Q: The target is a thioredoxin family protein, and the starting design is a 68-residue minibinder.

Target: MNLNQWFEKGINPDTYIESMEKHKENLLYIYDHFELPNDQTFFSSVVKKKLRIIILTEDWCGDAMLNIPILLRIADTTDMEVRMLLRDNNLELMDNYLTNGKSRSIPIFIFIDEQGEEIAKWGPRSSTLQSFVDQSQAKLPPKDAKDYKDKWKEMIFFMTKSYRDHTPFWNDVYLSLKETIQAATK

Starting design: MTLDLQFEIKAKVKNKKLSKEEFKALLIQVAKENGLDGDDAKEMIDWSMENYDYFMKSSDDDDDDIEL

Predicted complex (target, then binder):
């Protein structure tokens, strides 16, 4: 698949953030407060690879709110150019990046080389964050319970606040991204 | 703070208009009823007080469409 055309279609991160209606303040909070590890050997090795990133996202997504700012901090220091594509406007691309072959889960980070070939993909969550989501969802009543919808909204609130406030999650996302990039650039 | 405690607190404040002082008193009682130690009680109370407007929000005001 020629990912250069998808990359060129995307908008830059500043334009995406400016257009956000949901999670904008929280995304910027994480971006501003994430303490980027002093990981100069890793950063230098990535700079040499001249990678670019396509991000499939939507502003209503809590995982995008958490993961995008951490990716952008890595990309800034490694000279990786980033372009954003809204999932709902780009379903042809999205359907090549289904989670478990079934769901259109976001965000998805697609790392491409200078020729526009995919070398890695990441998303929607690290394994630690997936366990947190699974544990939280396990506390919901059955889907046919009268309070299911209310409990689901309460769970989303709890998870959103946890993503914003529990900074060990930020470091876990960083390490998960680093592992993926390193594996692909060996 | 845990999701189970948030569920309990949300249920206890449902359809009520508590002042911040009344809400804090409720939170202290919840901590006592759940056997939270001083650090866990403080964490739960601080979290809940920081989100006071969320806890006082009526279920009829839930038109935010946010997902994971």
């Amino acid at each position: 698949m020629n990912l250069n055309q998808w990359f060129e279609k995307g908008i830059n991160p500043d334009t995406y953030i400016e257009s956000m209606e949901k999670h904008k303040e929280n995304l910027l909070y994480i971006y501003d407060h994430f303490e980027l590890p002093n990981d100069q050997t890793f950063f230098s090795s990535v700079v040499k690879k001249k990678l670019r990133i396509i991000i499939l996202t939507e502003d209503w997504c809590g995982d995008a709110m958490l993961n995008i700012p951490i990716l952008l901090r890595i990309a800034d220091t490694t000279d990786m150019e980033v372009r954003m594509l809204l999932r709902d406007n780009n379903l042809e691309l999205m359907d090549n990046y289904l989670t478990n072959g079934k769901s259109r889960s976001i965000p998805i980070f697609i790392f491409i080389d200078e020729q526009g070939e995919e070398i890695a993909k990441w998303g929607p969550r690290s394994s630690t964050l997936q366990s947190f989501v699974d544990q939280s969802q396990a506390k919901l009543p059955p889907k046919d319970a009268k309070d299911y919808k209310d409990k689901w909204k309460e769970m989303i609130f709890f998870m959103t606040k946890s993503y914003r406030d529990h900074t060990p999650f930020w470091n876990d996302v960083y390490l998960s991204l680093k592992e993926t990039i390193q594996a692909a650039t060996k | 703070m845990t999701l189970d405690l948030q569920f309990e607190i949300k249920a206890k404040v449902k359809n009520k208009k508590l002042s911040k002082e009344e809400f804090k008193a409720l939170l202290i009682q919840v901590a006592k009823e759940n056997g939270l130690d001083g650090d866990d009680a403080k964490e739960m109370i601080d979290w809940s007080m920081e989100n006071y407007d969320y806890f006082m929000k009526s279920s009829d005001d839930d038109d935010d469409d946010i997902e994971l």

How does the binder sit?

A: Its first helix lays L3, Q6, F7 and K10 against a helical target surface that includes K139, E154, M155 and F158. Binder W47, N51 and Y54 gather around target F157, F158 and K161. In the binder's tail, E67 pairs its backbone with target W60 and G62, while L68 nestles among hydrophobic side chains. All structures and binding effects here are computed, and confirming them would take experiments.

Q: What does the replacement N51D do?

A: Predicted binding is improved. The asparagine in this binder loop touches target F157 and hydrogen-bonds to K161. Aspartate keeps the ring contact and forms a salt bridge with the lysine, as binder E50 now does too. Negative charge probably suits this spot. This candidate becomes the working design.

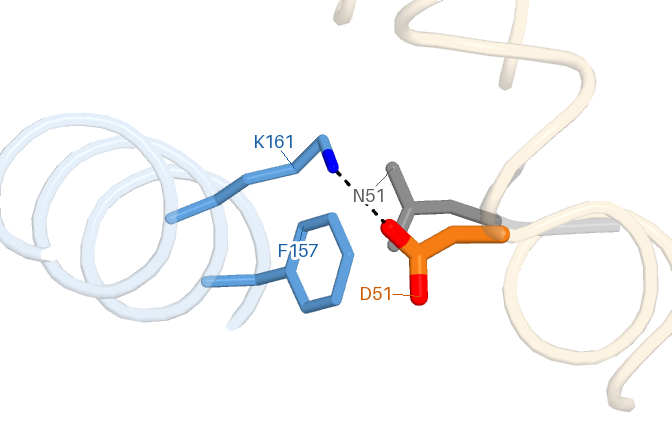
N51D beside target F157 and K161, with the old side chain gray, the new one orange and target residues blue. These views use one predicted model apiece and draw its polar contacts as dashes; only those that persist from model to model count as bonds in the text.

Q: And E21S?

A: Predicted binding is essentially unchanged. Neither side chain makes lasting contact with the target from this position in the binder's second helix. E21 stays.

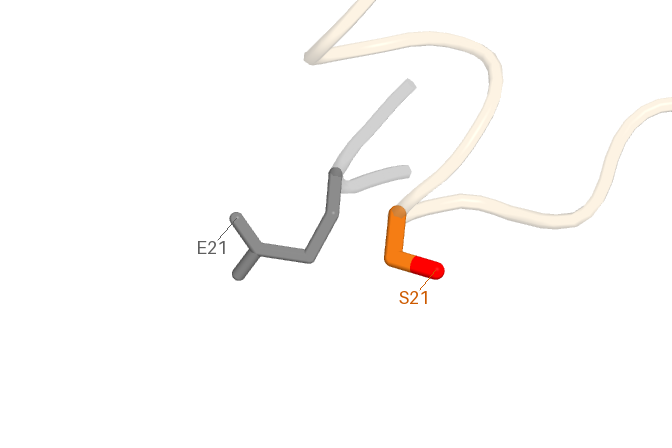
E21S, with no target residue near enough to draw.

Q: What about Q6H with E67S?

A: Predicted affinity decreases, so neither is kept. Histidine still lies against target F157 and F158 and hydrogen-bonds to E154, though glutamine's bond to that residue's backbone is gone. Serine preserves the tail's backbone pairing. Elsewhere, new polar contacts form, while binder D64 loses its salt bridge to target K153 and binder L68 leaves target V133. These mixed changes single out no cause.

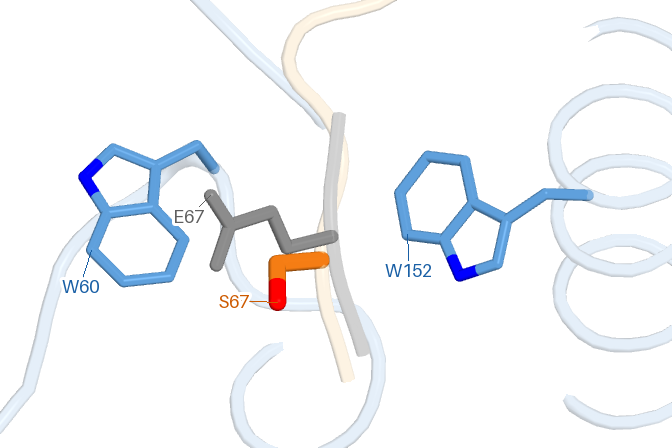
E67S near target W60 and W152.

Q: How do L3P and D62S fare together?

A: Predicted binding is weaker. Proline touches the same target residues as leucine, and serine stays against target K153 while removing a negative charge near target D150. The tail gains backbone hydrogen bonds, but binder Q6 loses target F157. Proline may fill the space less well or disturb the first helix, though the pair cannot be separated. Both are dropped.

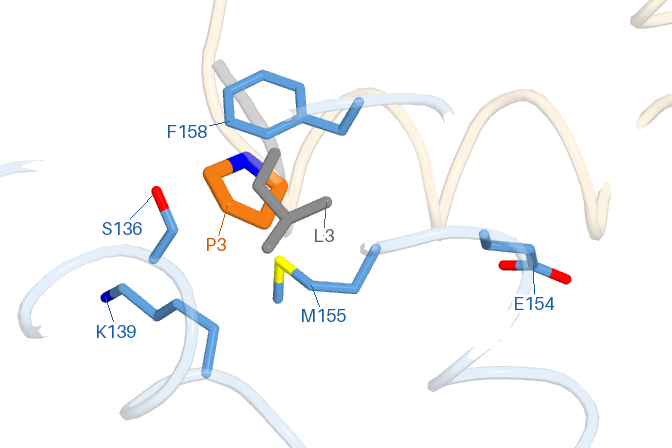
L3P among target S136, K139, E154, M155 and F158.

Q: What happens with Y54F and I66L?

A: There is no appreciable change in predicted binding. Phenylalanine keeps target F157 and adds E154, suggesting that the tyrosine hydroxyl is dispensable. In the tail, leucine rests against target K22, H23 and W60, which isoleucine only grazes. Binder Q6 and D51 lose some packing, perhaps offsetting this. The working design stays as it is.

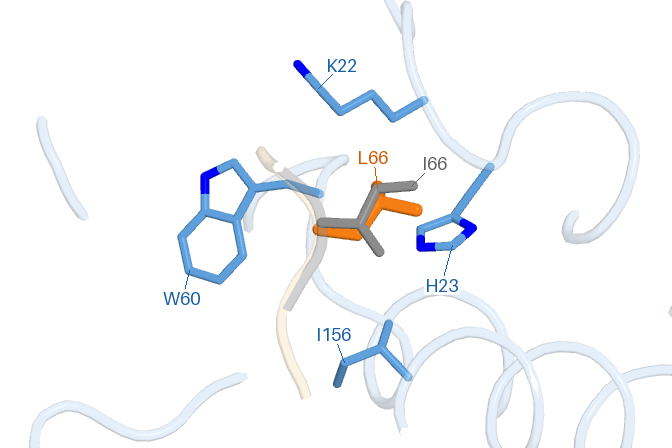
I66L beside target K22, H23, W60 and I156.

Q: And Q6V with S59P?

A: This brings a predicted gain, and both are carried forward. Valine gives up glutamine's hold on the target E154 backbone and on F157, leaving a compact nonpolar group against F158. Binder W47 and F55 now reach target F157. Proline lacks even serine's faint contact with target D150, but might stiffen its loop. Better packing around the target's aromatic rings is a plausible reason, though neither replacement is isolated.

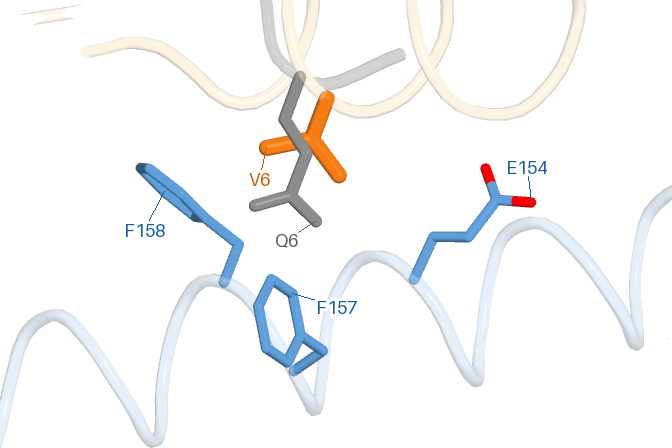
Q6V near target E154, F157 and F158.

Q: What does Y54W do alongside E67S?

A: Predicted affinity holds about level. The larger ring in the binder's fourth helix spans target E154 as well as F157. Serine retains the hydrogen bonds to target W60 and G62, which use the backbone and so need no glutamate side chain. Neither replacement is adopted.

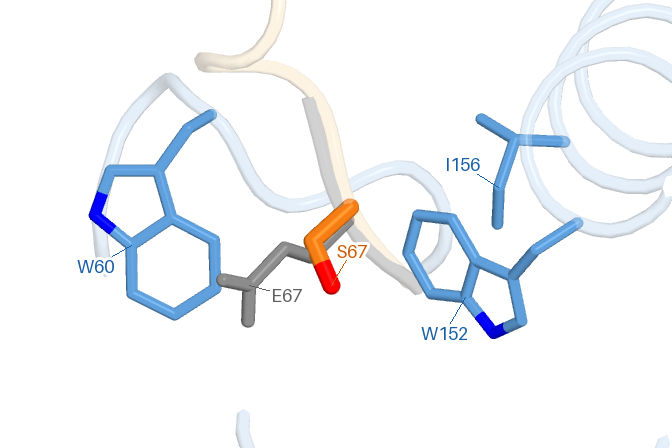
E67S with target W60, W152 and I156.

Q: What if P59S accompanies E67S?

A: Predicted binding is again about unchanged, and the working design stands. Binder S59 brushes target D150, while binder S67 keeps the backbone bond to target G62 but loses W60. Undoing the proline at no evident cost hints that valine matters more in the earlier pair, although E67S clouds the comparison.

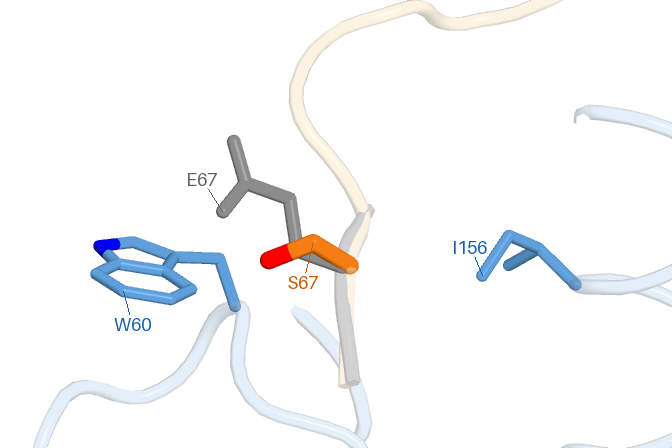
E67S near target W60 and I156.

Q: How about D4E?

A: It leaves predicted affinity much the same. Either acid forms a salt bridge from the binder's first helix to target K139, so the extra length seems to add little. D4 remains.

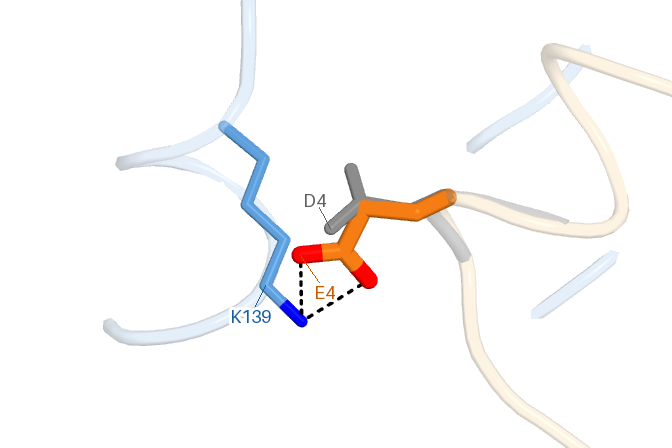
D4E beside target K139.

Q: What comes of Y54W with D62I?

A: Predicted binding is stronger, and both enter the working design. Tryptophan again covers target E154 and F157. Isoleucine replaces a loop aspartate that has no settled contact and leans on target K153, whose long hydrocarbon stem can suit a nonpolar neighbor. Binder P59 now meets target D150 and forms a backbone hydrogen bond with K153, although binder D64 loses its salt bridge to that lysine. Since Y54W gives no gain alongside E67S, the isoleucine or the combination may be responsible.

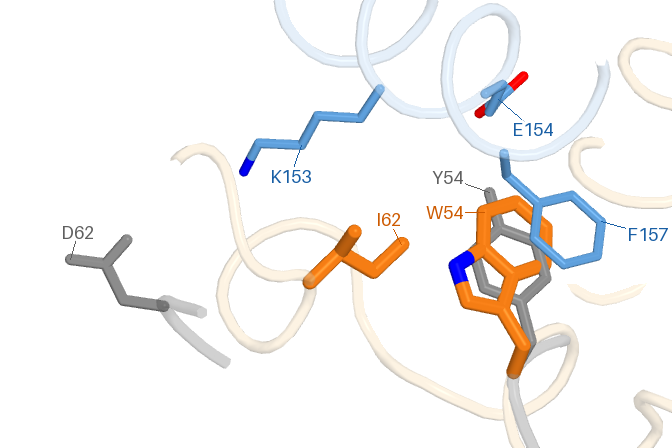
Y54W and D62I against target K153, E154 and F157.

Q: And F7Q with D64E?

A: The result is a predicted loss. Phenylalanine lies against target K139, K151 and E154, whereas glutamine only skims the latter two, and binder D4 also loses packing against target K139. Binder E64 keeps aspartate's salt bridge to target K149 and adds contact with K153. Losing the broad ring seems the likelier cause, but both replacements are set aside.

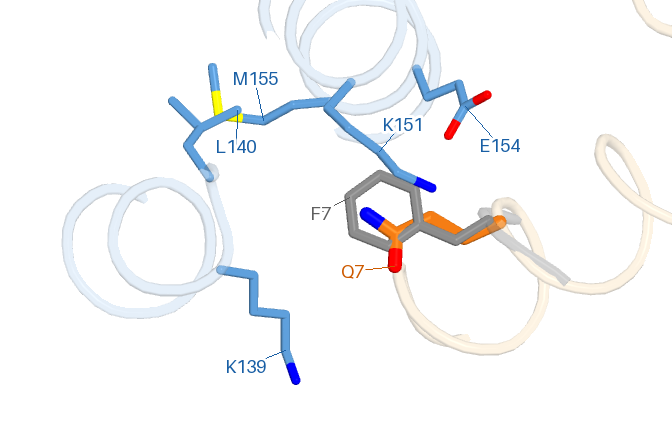
F7Q among target K139, L140, K151, E154 and M155.

Q: What does T2S change?

A: Predicted binding is effectively the same. Near the start of the binder, threonine and serine both just graze target F158, so the methyl group appears unimportant. T2 is retained.

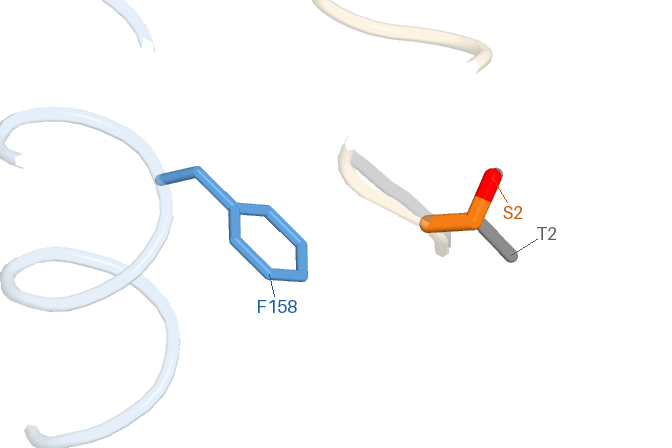
T2S near target F158.

Q: How does the candidate with K10Y and L68M fare?

A: Predicted affinity decreases sharply. Tyrosine adds target F157 to lysine's contact with E154. Methionine loses target V133 while gaining I156 and a backbone bond to D63. The whole binder shifts, and its L3 leaves target S136, K139 and M155 for S162 and H166. The new contacts apparently cannot make up for displacing the first helix. Either replacement could drive the shift, and neither is kept.

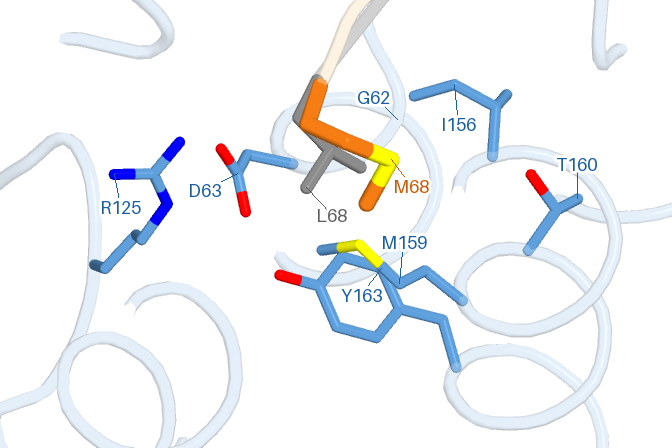
L68M among target G62, D63, I156, M159 and Y163.

Q: What about F7S with W47F?

A: Predicted binding is much weaker. Serine hydrogen-bonds to target E154 but gives up phenylalanine's packing there and on K139 and K151. In the binder's third helix, the smaller ring keeps target F157 and K161 but no longer reaches F158. Less aromatic surface at both positions probably explains the loss, in unknown proportions. The working design keeps F7 and W47.

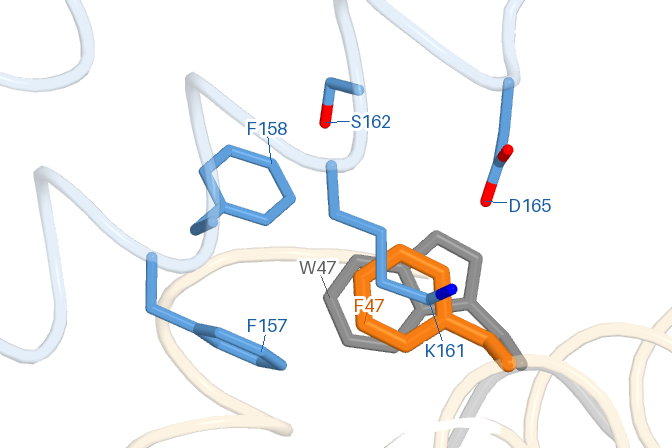
W47F beside target F157, F158, K161, S162 and D165.

Q: And K10N with E67Q?

A: This gives a large predicted loss, and both are discarded. Asparagine leaves target E154 for F157, F158 and a hydrogen bond to K161. The binder shifts, again pulling its L3 away from target S136, K139 and M155. Glutamine preserves glutamate's tail contacts. Both shifted candidates replace binder K10, suggesting that it helps position the first helix, though it never changes alone.

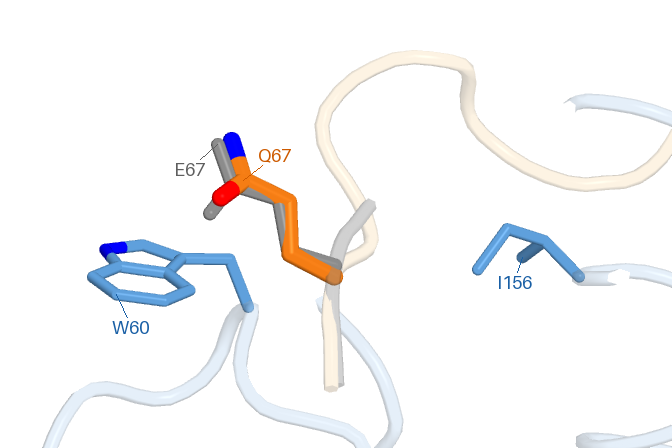
E67Q near target W60 and I156.

Q: Which design comes out best overall?

A: The one carrying Q6V, N51D, Y54W, S59P and D62I. Its predicted binding is much stronger than the starting design's, and its interface is modelled with confidence.

Final design: MTLDLVFEIKAKVKNKKLSKEEFKALLIQVAKENGLDGDDAKEMIDWSMEDYDWFMKSPDDIDDDIEL

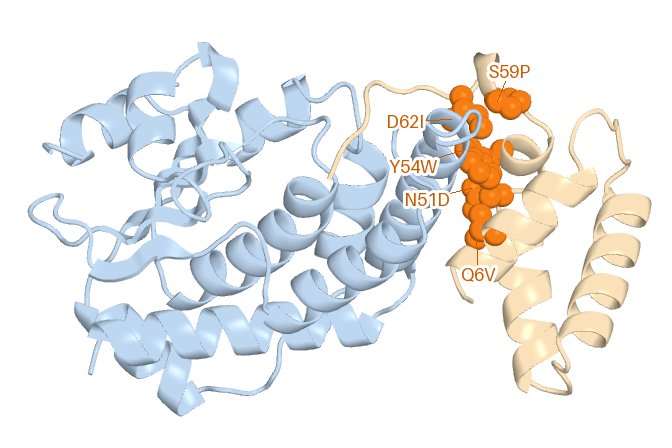
The final complex, with the target pale blue, the binder pale orange and side chains that differ from the start as orange spheres.

Q: What does this target want from a binder?

A: The predictions favor nonpolar cover for target F157 and F158, supplied by a compact V6 and the aromatic W47, W54 and F55. They also favor acids facing target lysines. The clearest case is binder D51 at target K161, while binder E50, D4, D64 and D65 pair with target K161, K139, K149 and K22, respectively. Lysines offer packing surfaces too, as target K139 and K151 do for binder F7, and target K153 does for binder I62.

On the binder's first helix, the favored arrangement retains leucine at 3, an aromatic ring at 7 and lysine at 10. Its tail holds target W60 and G62 through the backbone at 67, where the side chain seems less important, and sets L68 against target V133, M159 and Y163.

The predictions argue against proline at binder position 3, small or polar residues at 7, a smaller ring at 47, and changes at 10 or 68 that accompany a displaced first helix. Each of those cautions rests on paired replacements, so the share belonging to any single position remains uncertain.